# Side-chain changes in a minibinder against a paired amphipathic helix protein

The target is a paired amphipathic helix protein from Schizophyllaceae, or possibly one domain of it.

Target sequence: MDQRAAHTSRDESTSSRGPPPTPPLGTDLDVSDALSYLDTVKACFRDRPEVYREFLDAMKDLKNQSIDIRQCVDRVVELFRGYPDLIVGFNVFLPRGSILDPNTFAVVRLPGS

Starting binder: QSIEEIFRRILRRSEEIRREIRRKLRERLGGGADEEEIEELLDEADAIFIMIIAKMLRRAAAQ

A model of the two together, with the target as the first chain:
Amino acid sequence: MDQRAAHTSRDESTSSRGPPPTPPLGTDLDVSDALSYLDTVKACFRDRPEVYREFLDAMKDLKNQSIDIRQCVDRVVELFRGYPDLIVGFNVFLPRGSILDPNTFAVVRLPGS
Amino acid sequence: QSIEEIFRRILRRSEEIRREIRRKLRERLGGGADEEEIEELLDEADAIFIMIIAKMLRRAAAQ
Repeated sequence: MDQRAAHTSRDESTSSRGPPPTPPLGTDLDVSDALSYLDTVKACFRDRPEVYREFLDAMKDLKNQSIDIRQCVDRVVELFRGYPDLIVGFNVFLPRGSILDPNTFAVVRLPGS
Repeated sequence: QSIEEIFRRILRRSEEIRREIRRKLRERLGGGADEEEIEELLDEADAIFIMIIAKMLRRAAAQ
């Protein structure tokens, strides 16, 4: 049931949905990665569009400094409960000091520094 | 190397990041959009920007 995830990426001998090719971490590639992640989140919550909107609201609140990173991460983890792939993917975008445990899906709090 | 140099690099790149986000999101709209689509696009642009900034900070802090 998985045209994009299960068909092992069309015989290009790449890992499943693994990391992109080894291009440098440039601005244009980072935008494409973030956009692709948003598309994935939106697709996962197609039945519950309010969840996707709440995710976008959390990001907006963080941008406006209405909440801090810890509060933002807590909100996102609650929204993505039951979606481990989304939590793992979000971890790529977390600043240092915020780590999601891939086995328990618990968030380790930022160190007090 | 210093926190100030990291911050200045992020500021310079933030304008470039915003341009690239704007370009890619406009391409997805195809030129015609109602107000609801535009509002969502702006929210998506904010999310993309924050995710990229956080990733840049993660990389800088690891060094």

All structures and binding effects here are model predictions, and experiments might show otherwise.

## The rim of the interface

The binder is changed by Glu20Arg, in its first helix. What follows for predicted binding is no net effect. The glutamate rests against the target's Asp28 and Val31, whereas the arginine only grazes the stretch from Leu25 to Asp28 and forms no salt bridge with the aspartate. The template, meaning the best design so far, remains the starting binder.

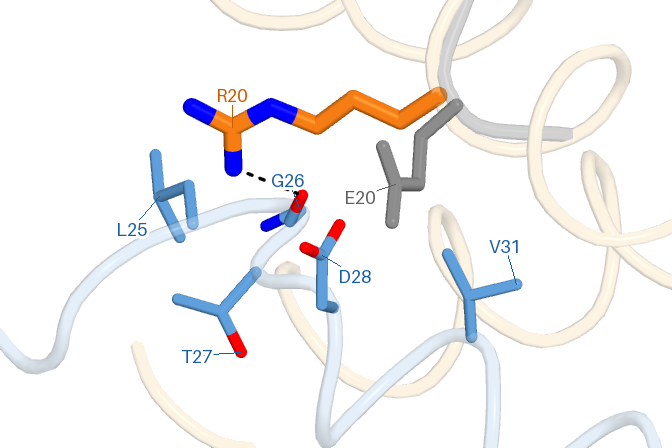
Glu20Arg beside target Leu25, Gly26, Thr27, Asp28 and Val31, with the old side chain gray, the new one orange and the target's residues blue. In every panel, a dashed line is a polar contact in that particular model; the text goes by what most predictions agree on, which may be fewer bonds.

On this prediction, Ala61Ser would make binding no different. The alanine, near the end of the binder's second helix, has no lasting contact with the target. Serine reaches the target's loop residue Arg96, but so peripheral a touch apparently adds little, and the mutation is not kept.

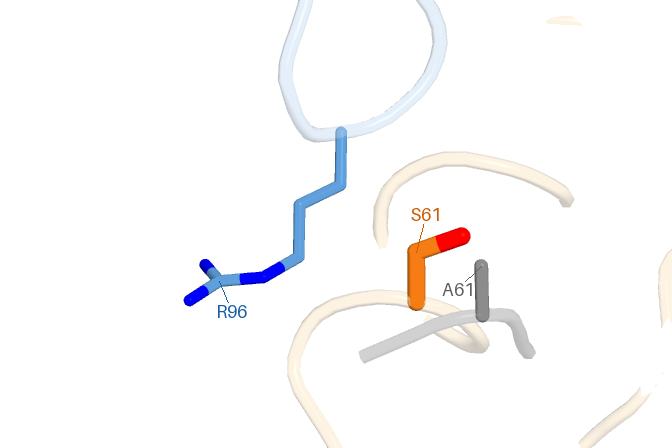
Ala61Ser with target Arg96.

All told, the Ala54Leu variant is predicted to bind the target more strongly. In the second helix, the alanine merely brushes the target's Phe93, Leu94 and Pro95. Leucine extends to target Ile69, which the binder's Phe7 now also meets. The larger side chain probably fills an underused hydrophobic space, and this variant becomes the template.

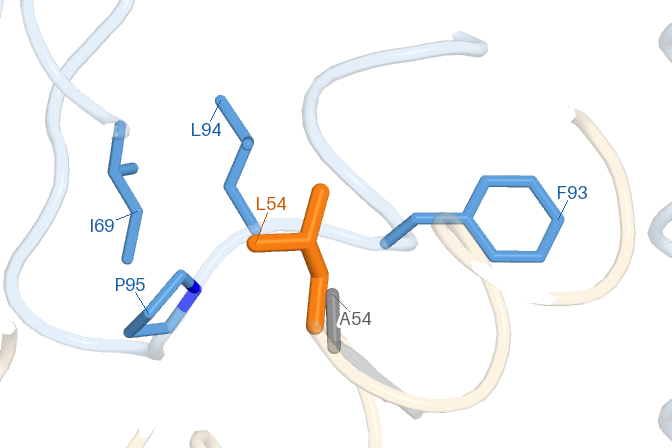
Ala54Leu among target Ile69, Phe93, Leu94 and Pro95.

## The second helix and its neighbors

Incorporating Ile3Trp + Ile50Met is expected to reduce affinity. Ile3, in the first helix, lies just within reach of target Pro111, and tryptophan finds no stable partner. At position 50, methionine keeps the isoleucine's contacts with target Leu62 and Lys63 but loses Met59, while binder Phe7 leaves target Ile69. Poorer hydrophobic packing may be responsible, although the two mutations cannot be separated here. Neither is retained.

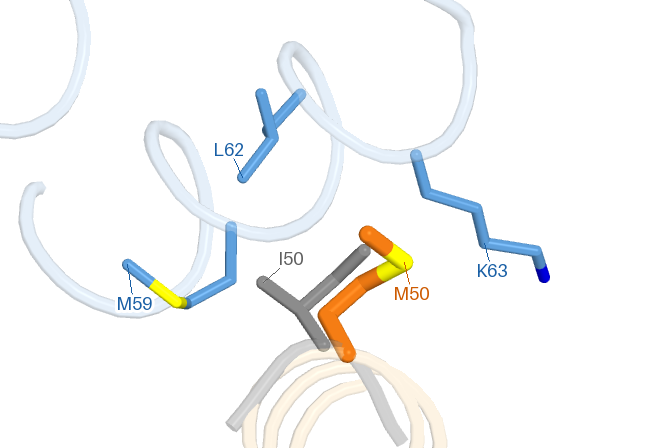
Ile50Met against target Met59, Leu62 and Lys63.

The binder next receives Glu4Met + Asp46Asn + Ile48Leu + Ile52Val. What follows is an impairment of predicted binding. Glu4, although close to the like charge of target Asp68, lies against that residue and Ile69 and hydrogen-bonds to the Ile69 backbone; methionine does none of this. Asn46 adds a hydrogen bond to target Lys63. Leu48 keeps the target's Ala34, Leu35 and Leu38, and Val52 keeps Asp30 and Val31. The release of position 4 is the most visible change, but no single cause can be assigned, and the template stands.

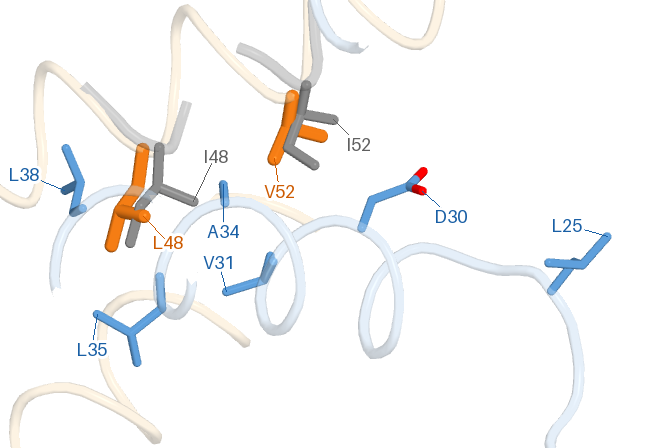
Ile48Leu + Ile52Val with target Leu25, Asp30, Val31, Ala34, Leu35 and Leu38.

On this prediction, Lys55Leu would leave binding much as it is. The lysine forms a salt bridge with target Asp30 and lies against Phe93. Leucine replaces the bridge with simple packing and preserves both the Phe93 contact and a backbone hydrogen bond to that residue. The charge seems dispensable, but the exchange is not adopted.

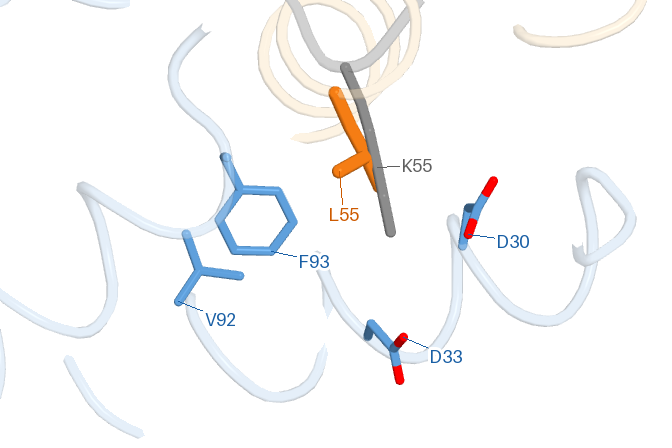
Lys55Leu near target Asp30, Asp33, Val92 and Phe93.

All told, the Asp46Met variant binds much more weakly in the model. Both side chains lie against target Lys63, but the binder shifts on the target, so that its Phe7 loses target Ile69 and its Arg28 loses target Leu35. A small polar residue may suit the neighboring lysine better than a long nonpolar one, though the local contacts do not explain so large an effect. The aspartate stays.

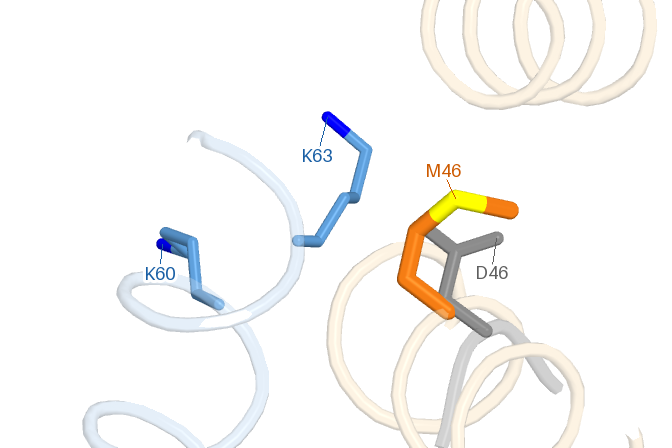
Asp46Met beside target Lys60 and Lys63.

Incorporating Glu4Met + Ile52Val + Lys55Leu + Met56Arg is not expected to alter affinity appreciably. Position 4 again lets go of target Asp68 and Ile69, while Val52 holds the same partners as isoleucine. Leu55 gives up the salt bridge to target Asp30, but Arg56 forms its own and hydrogen-bonds to target Thr27, where methionine had no regular contact. Gains and losses may cancel, and the template is unchanged.

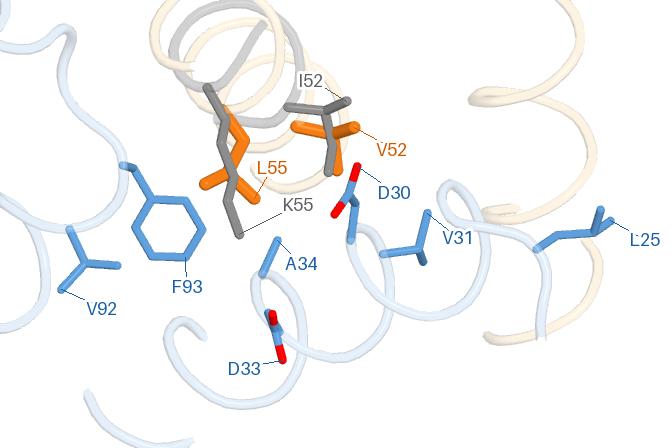
Lys55Leu + Ile52Val with target Leu25, Asp30, Val31, Asp33, Ala34, Val92 and Phe93.

## The aromatic patch and its flanks

The binder is changed by Met51Ile + Lys55Leu. What follows is a large predicted enhancement of binding. Met51 reaches the target's Ala34, Tyr37, Phe90 and Phe93, whereas isoleucine touches only Ala34 and Phe93. Leu55 sits against target Asp30 and Phe93, and binder Arg58 gains a hydrogen bond to the backbone of target Leu94. Since Lys55Leu alone is neutral on the same template, the gain points to Ile51, by itself or in partnership with Leu55. The reduced reach does not explain it, but a compact, branched side chain may seat more easily than flexible methionine. Both mutations enter the template.

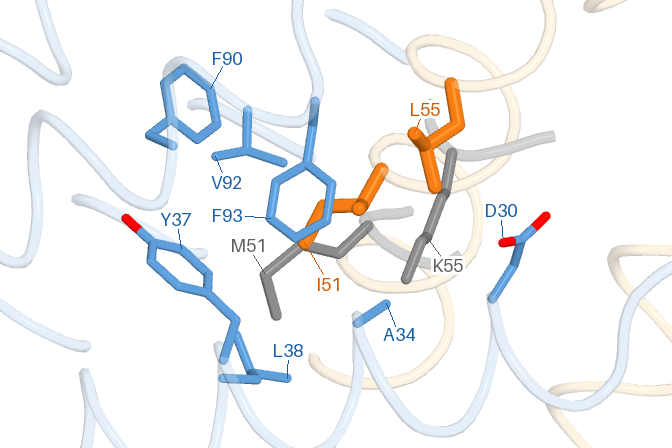
Met51Ile + Lys55Leu with target Asp30, Ala34, Tyr37, Leu38, Phe90, Val92 and Phe93.

On this prediction, Ile50Met would make binding far weaker. Methionine meets the same target residues as isoleucine, Met59, Leu62 and Lys63, and the losses appear in the binder's first helix instead: Ile3 leaves target Pro95, and Glu4 loses its packing on target Asp68 and its bond to the Ile69 backbone. The shape of isoleucine may help position that helix, which would also fit the result for Ile3Trp + Ile50Met. Ile50 is kept.

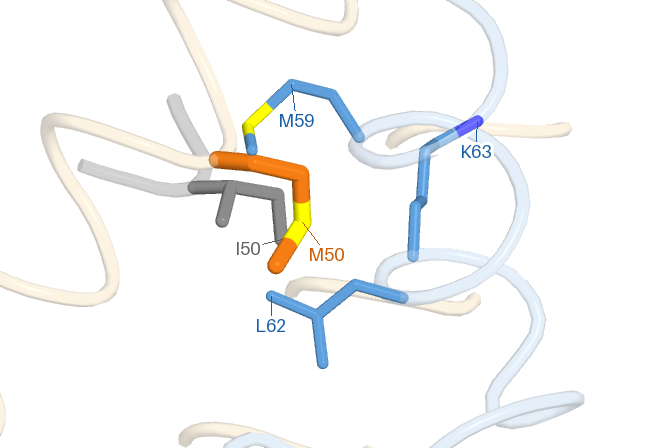
Ile50Met with target Met59, Leu62 and Lys63.

All told, the Glu20Arg variant of the current template is predicted to bind far more weakly. The glutamate here touches target Leu25, while arginine has no settled partner. The binder moves, its Ile3 and Glu4 withdrawing from target Pro95 and Asp68 and its Arg18 approaching the like charge of target Lys60. The same mutation is neutral in the starting binder, so its effect evidently depends on the surrounding sequence. It is discarded.

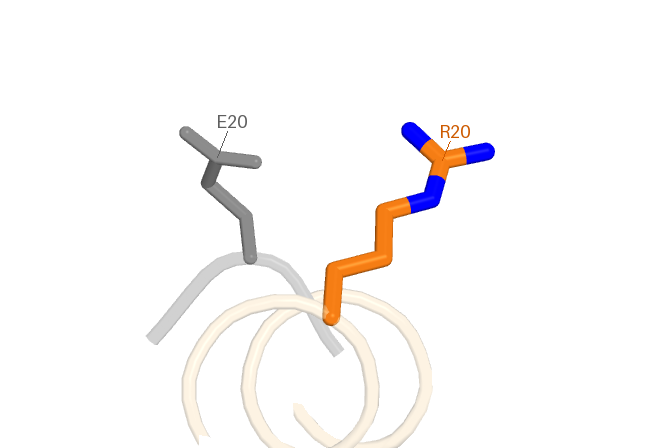
Glu20Arg, with the old binder laid onto the new pose and no target residue near enough to draw.

Incorporating Glu4Met + Ile52Thr is expected to reduce affinity sharply. Met4 forfeits the glutamate's backbone hydrogen bonds to target Ile69 and Arg70, and Thr52 keeps target Val31 but loses Asp30. The binder is displaced, and its Phe7 leaves target Leu62 and Ile69. Glu4Met also occurs in a neutral variant, which casts some suspicion on placing a polar hydroxyl against Val31, but neither mutation is tested alone. The template stands.

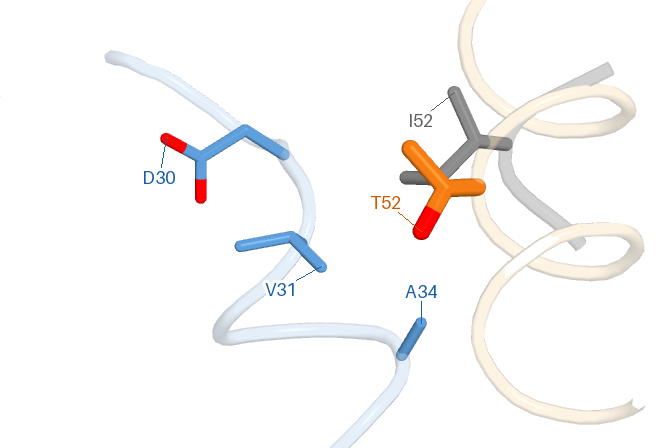
Ile52Thr beside target Asp30, Val31 and Ala34.

The binder is changed by Arg18Glu + Asp46Asn + Ile51Leu + Ile52Val. What follows for predicted binding is enhancement. Arg18, in the first helix, sits near the like charge of target Lys63, and glutamate turns that repulsion into a salt bridge. Asn46 exchanges the aspartate's bridge to the same lysine for a hydrogen bond. Leu51 adds target Phe90 to Ala34 and Phe93, and Val52 keeps its predecessor's partners. Better charge pairing and fuller aromatic contact are both plausible causes, and all four mutations pass into the template together.

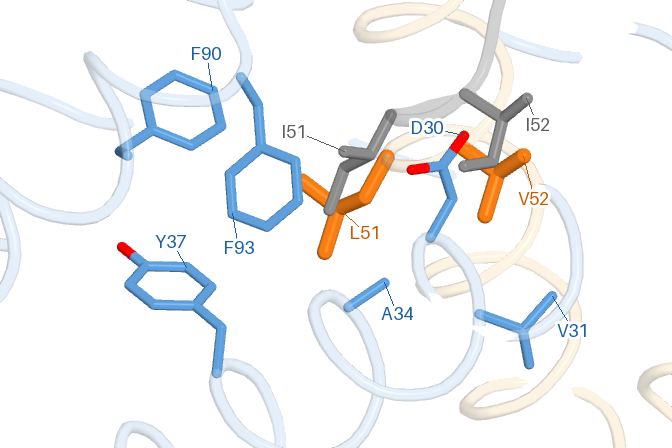
Ile51Leu + Ile52Val with target Asp30, Val31, Ala34, Tyr37, Phe90 and Phe93.

## The charged borders and adjoining packing

On this prediction, Glu4Phe + Glu40Asp would make binding weaker. Phenylalanine lies against target Asp68, Thr104 and Phe105 but cannot reproduce the glutamate's hydrogen bond to the Ile69 backbone. At position 40, in the second helix, the shorter aspartate loses the salt bridge to target Lys42 and scarcely reaches Arg53. Either lost polar link could account for the decline, and both glutamates remain.

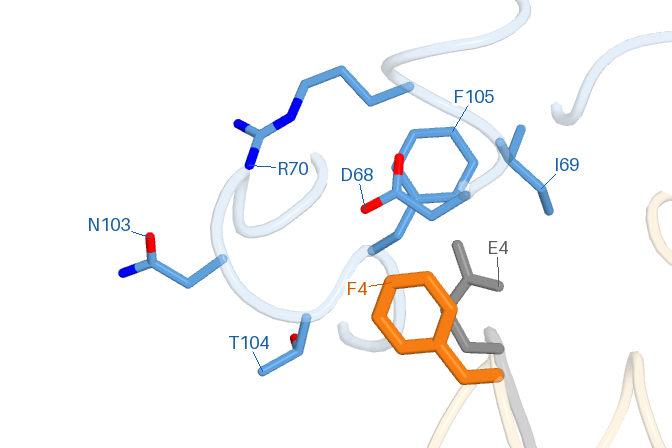
Glu4Phe with target Asp68, Ile69, Arg70, Asn103, Thr104 and Phe105.

All told, the Glu16Gln + Glu40Gln + Leu55Ile + Leu57Val variant binds the target no differently in the model. Position 16 stays clear of the target in both forms. Ile55 still meets target Asp30 and Phe93, and Val57 still meets Pro95. Gln40 loses the bridge to target Lys42, and binder Asn46 loses its hydrogen bond to target Lys63, suggesting that neither link is essential. The variant is not adopted.

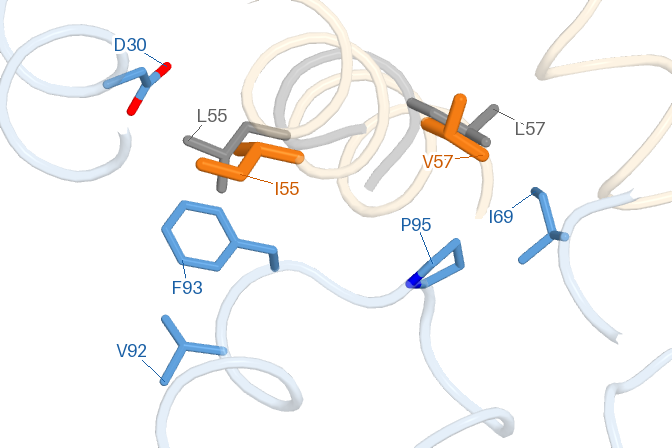
Leu55Ile + Leu57Val with target Asp30, Ile69, Val92, Phe93 and Pro95.

Incorporating Asp43Glu + Ile48Val is predicted to leave affinity about the same. The longer acid at position 43 moves its salt bridge from target Lys60 to Arg53. Valine keeps target Leu35 but no longer reaches Ala34 or Leu38. Either both changes are tolerated or they offset one another, and the template is retained.

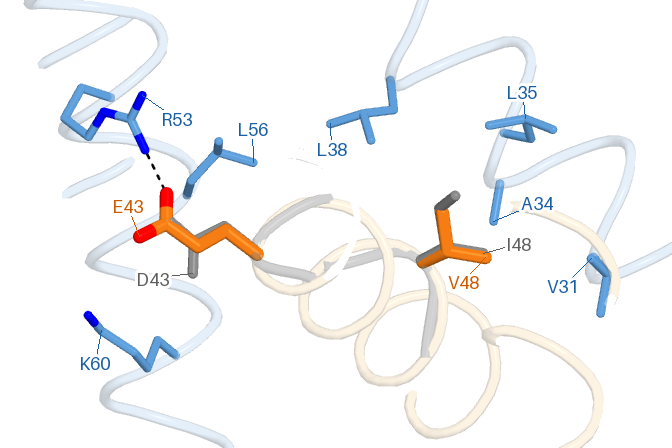
Ile48Val + Asp43Glu with target Val31, Ala34, Leu35, Leu38, Arg53, Leu56 and Lys60.

## What the target asks of a binder

The best design overall is Arg18Glu + Asp46Asn + Met51Leu + Ile52Val + Ala54Leu + Lys55Leu. It is predicted to bind far more strongly than the starting binder, with a confidently modelled interface.

Final binder: QSIEEIFRRILRRSEEIEREIRRKLRERLGGGADEEEIEELLDEANAIFILVILLMLRRAAAQ

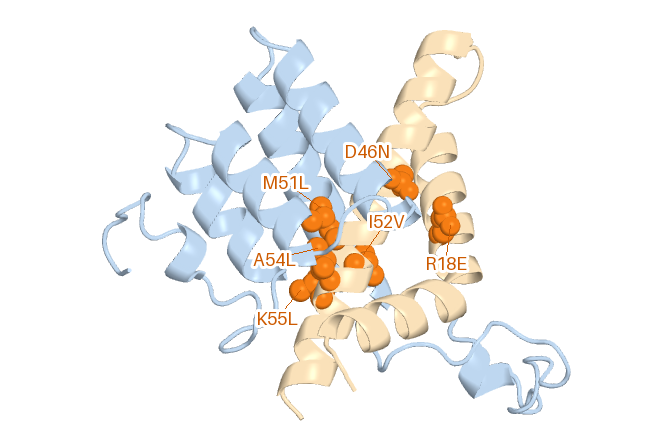
The final complex, with the target pale blue, the binder pale orange and side chains that differ from the start as orange spheres.

The predictions favor a hydrophobic face on the binder's second helix. Ala47 and Ile48 cover the target's Ala34, Leu35 and Leu38, Ile50 meets Met59, and valine or isoleucine at 52 meets Val31. Against the target's aromatic patch around Phe93, the favored residues are isoleucine or leucine at 51 and leucine rather than alanine at 54, with leucine or isoleucine accepted at 55. From the first helix, Phe7 covers target Leu62 and Ile69.

Around this core, the favored designs complement the target's charges. Binder Glu18 and a small polar residue at 46 face target Lys63, acids at 40, 43 and 44 face Lys42 and Lys60, and Arg28 and Arg59 pair with Asp39 and Asp30. Binder Glu4 and Arg58 hydrogen-bond to the target's backbone.

The predictions argue against methionine at 46 or 50 and, depending on context, arginine at 20. Less certainly, because these changes occur only in combination, they disfavor threonine at 52 and a nonpolar replacement for Glu4.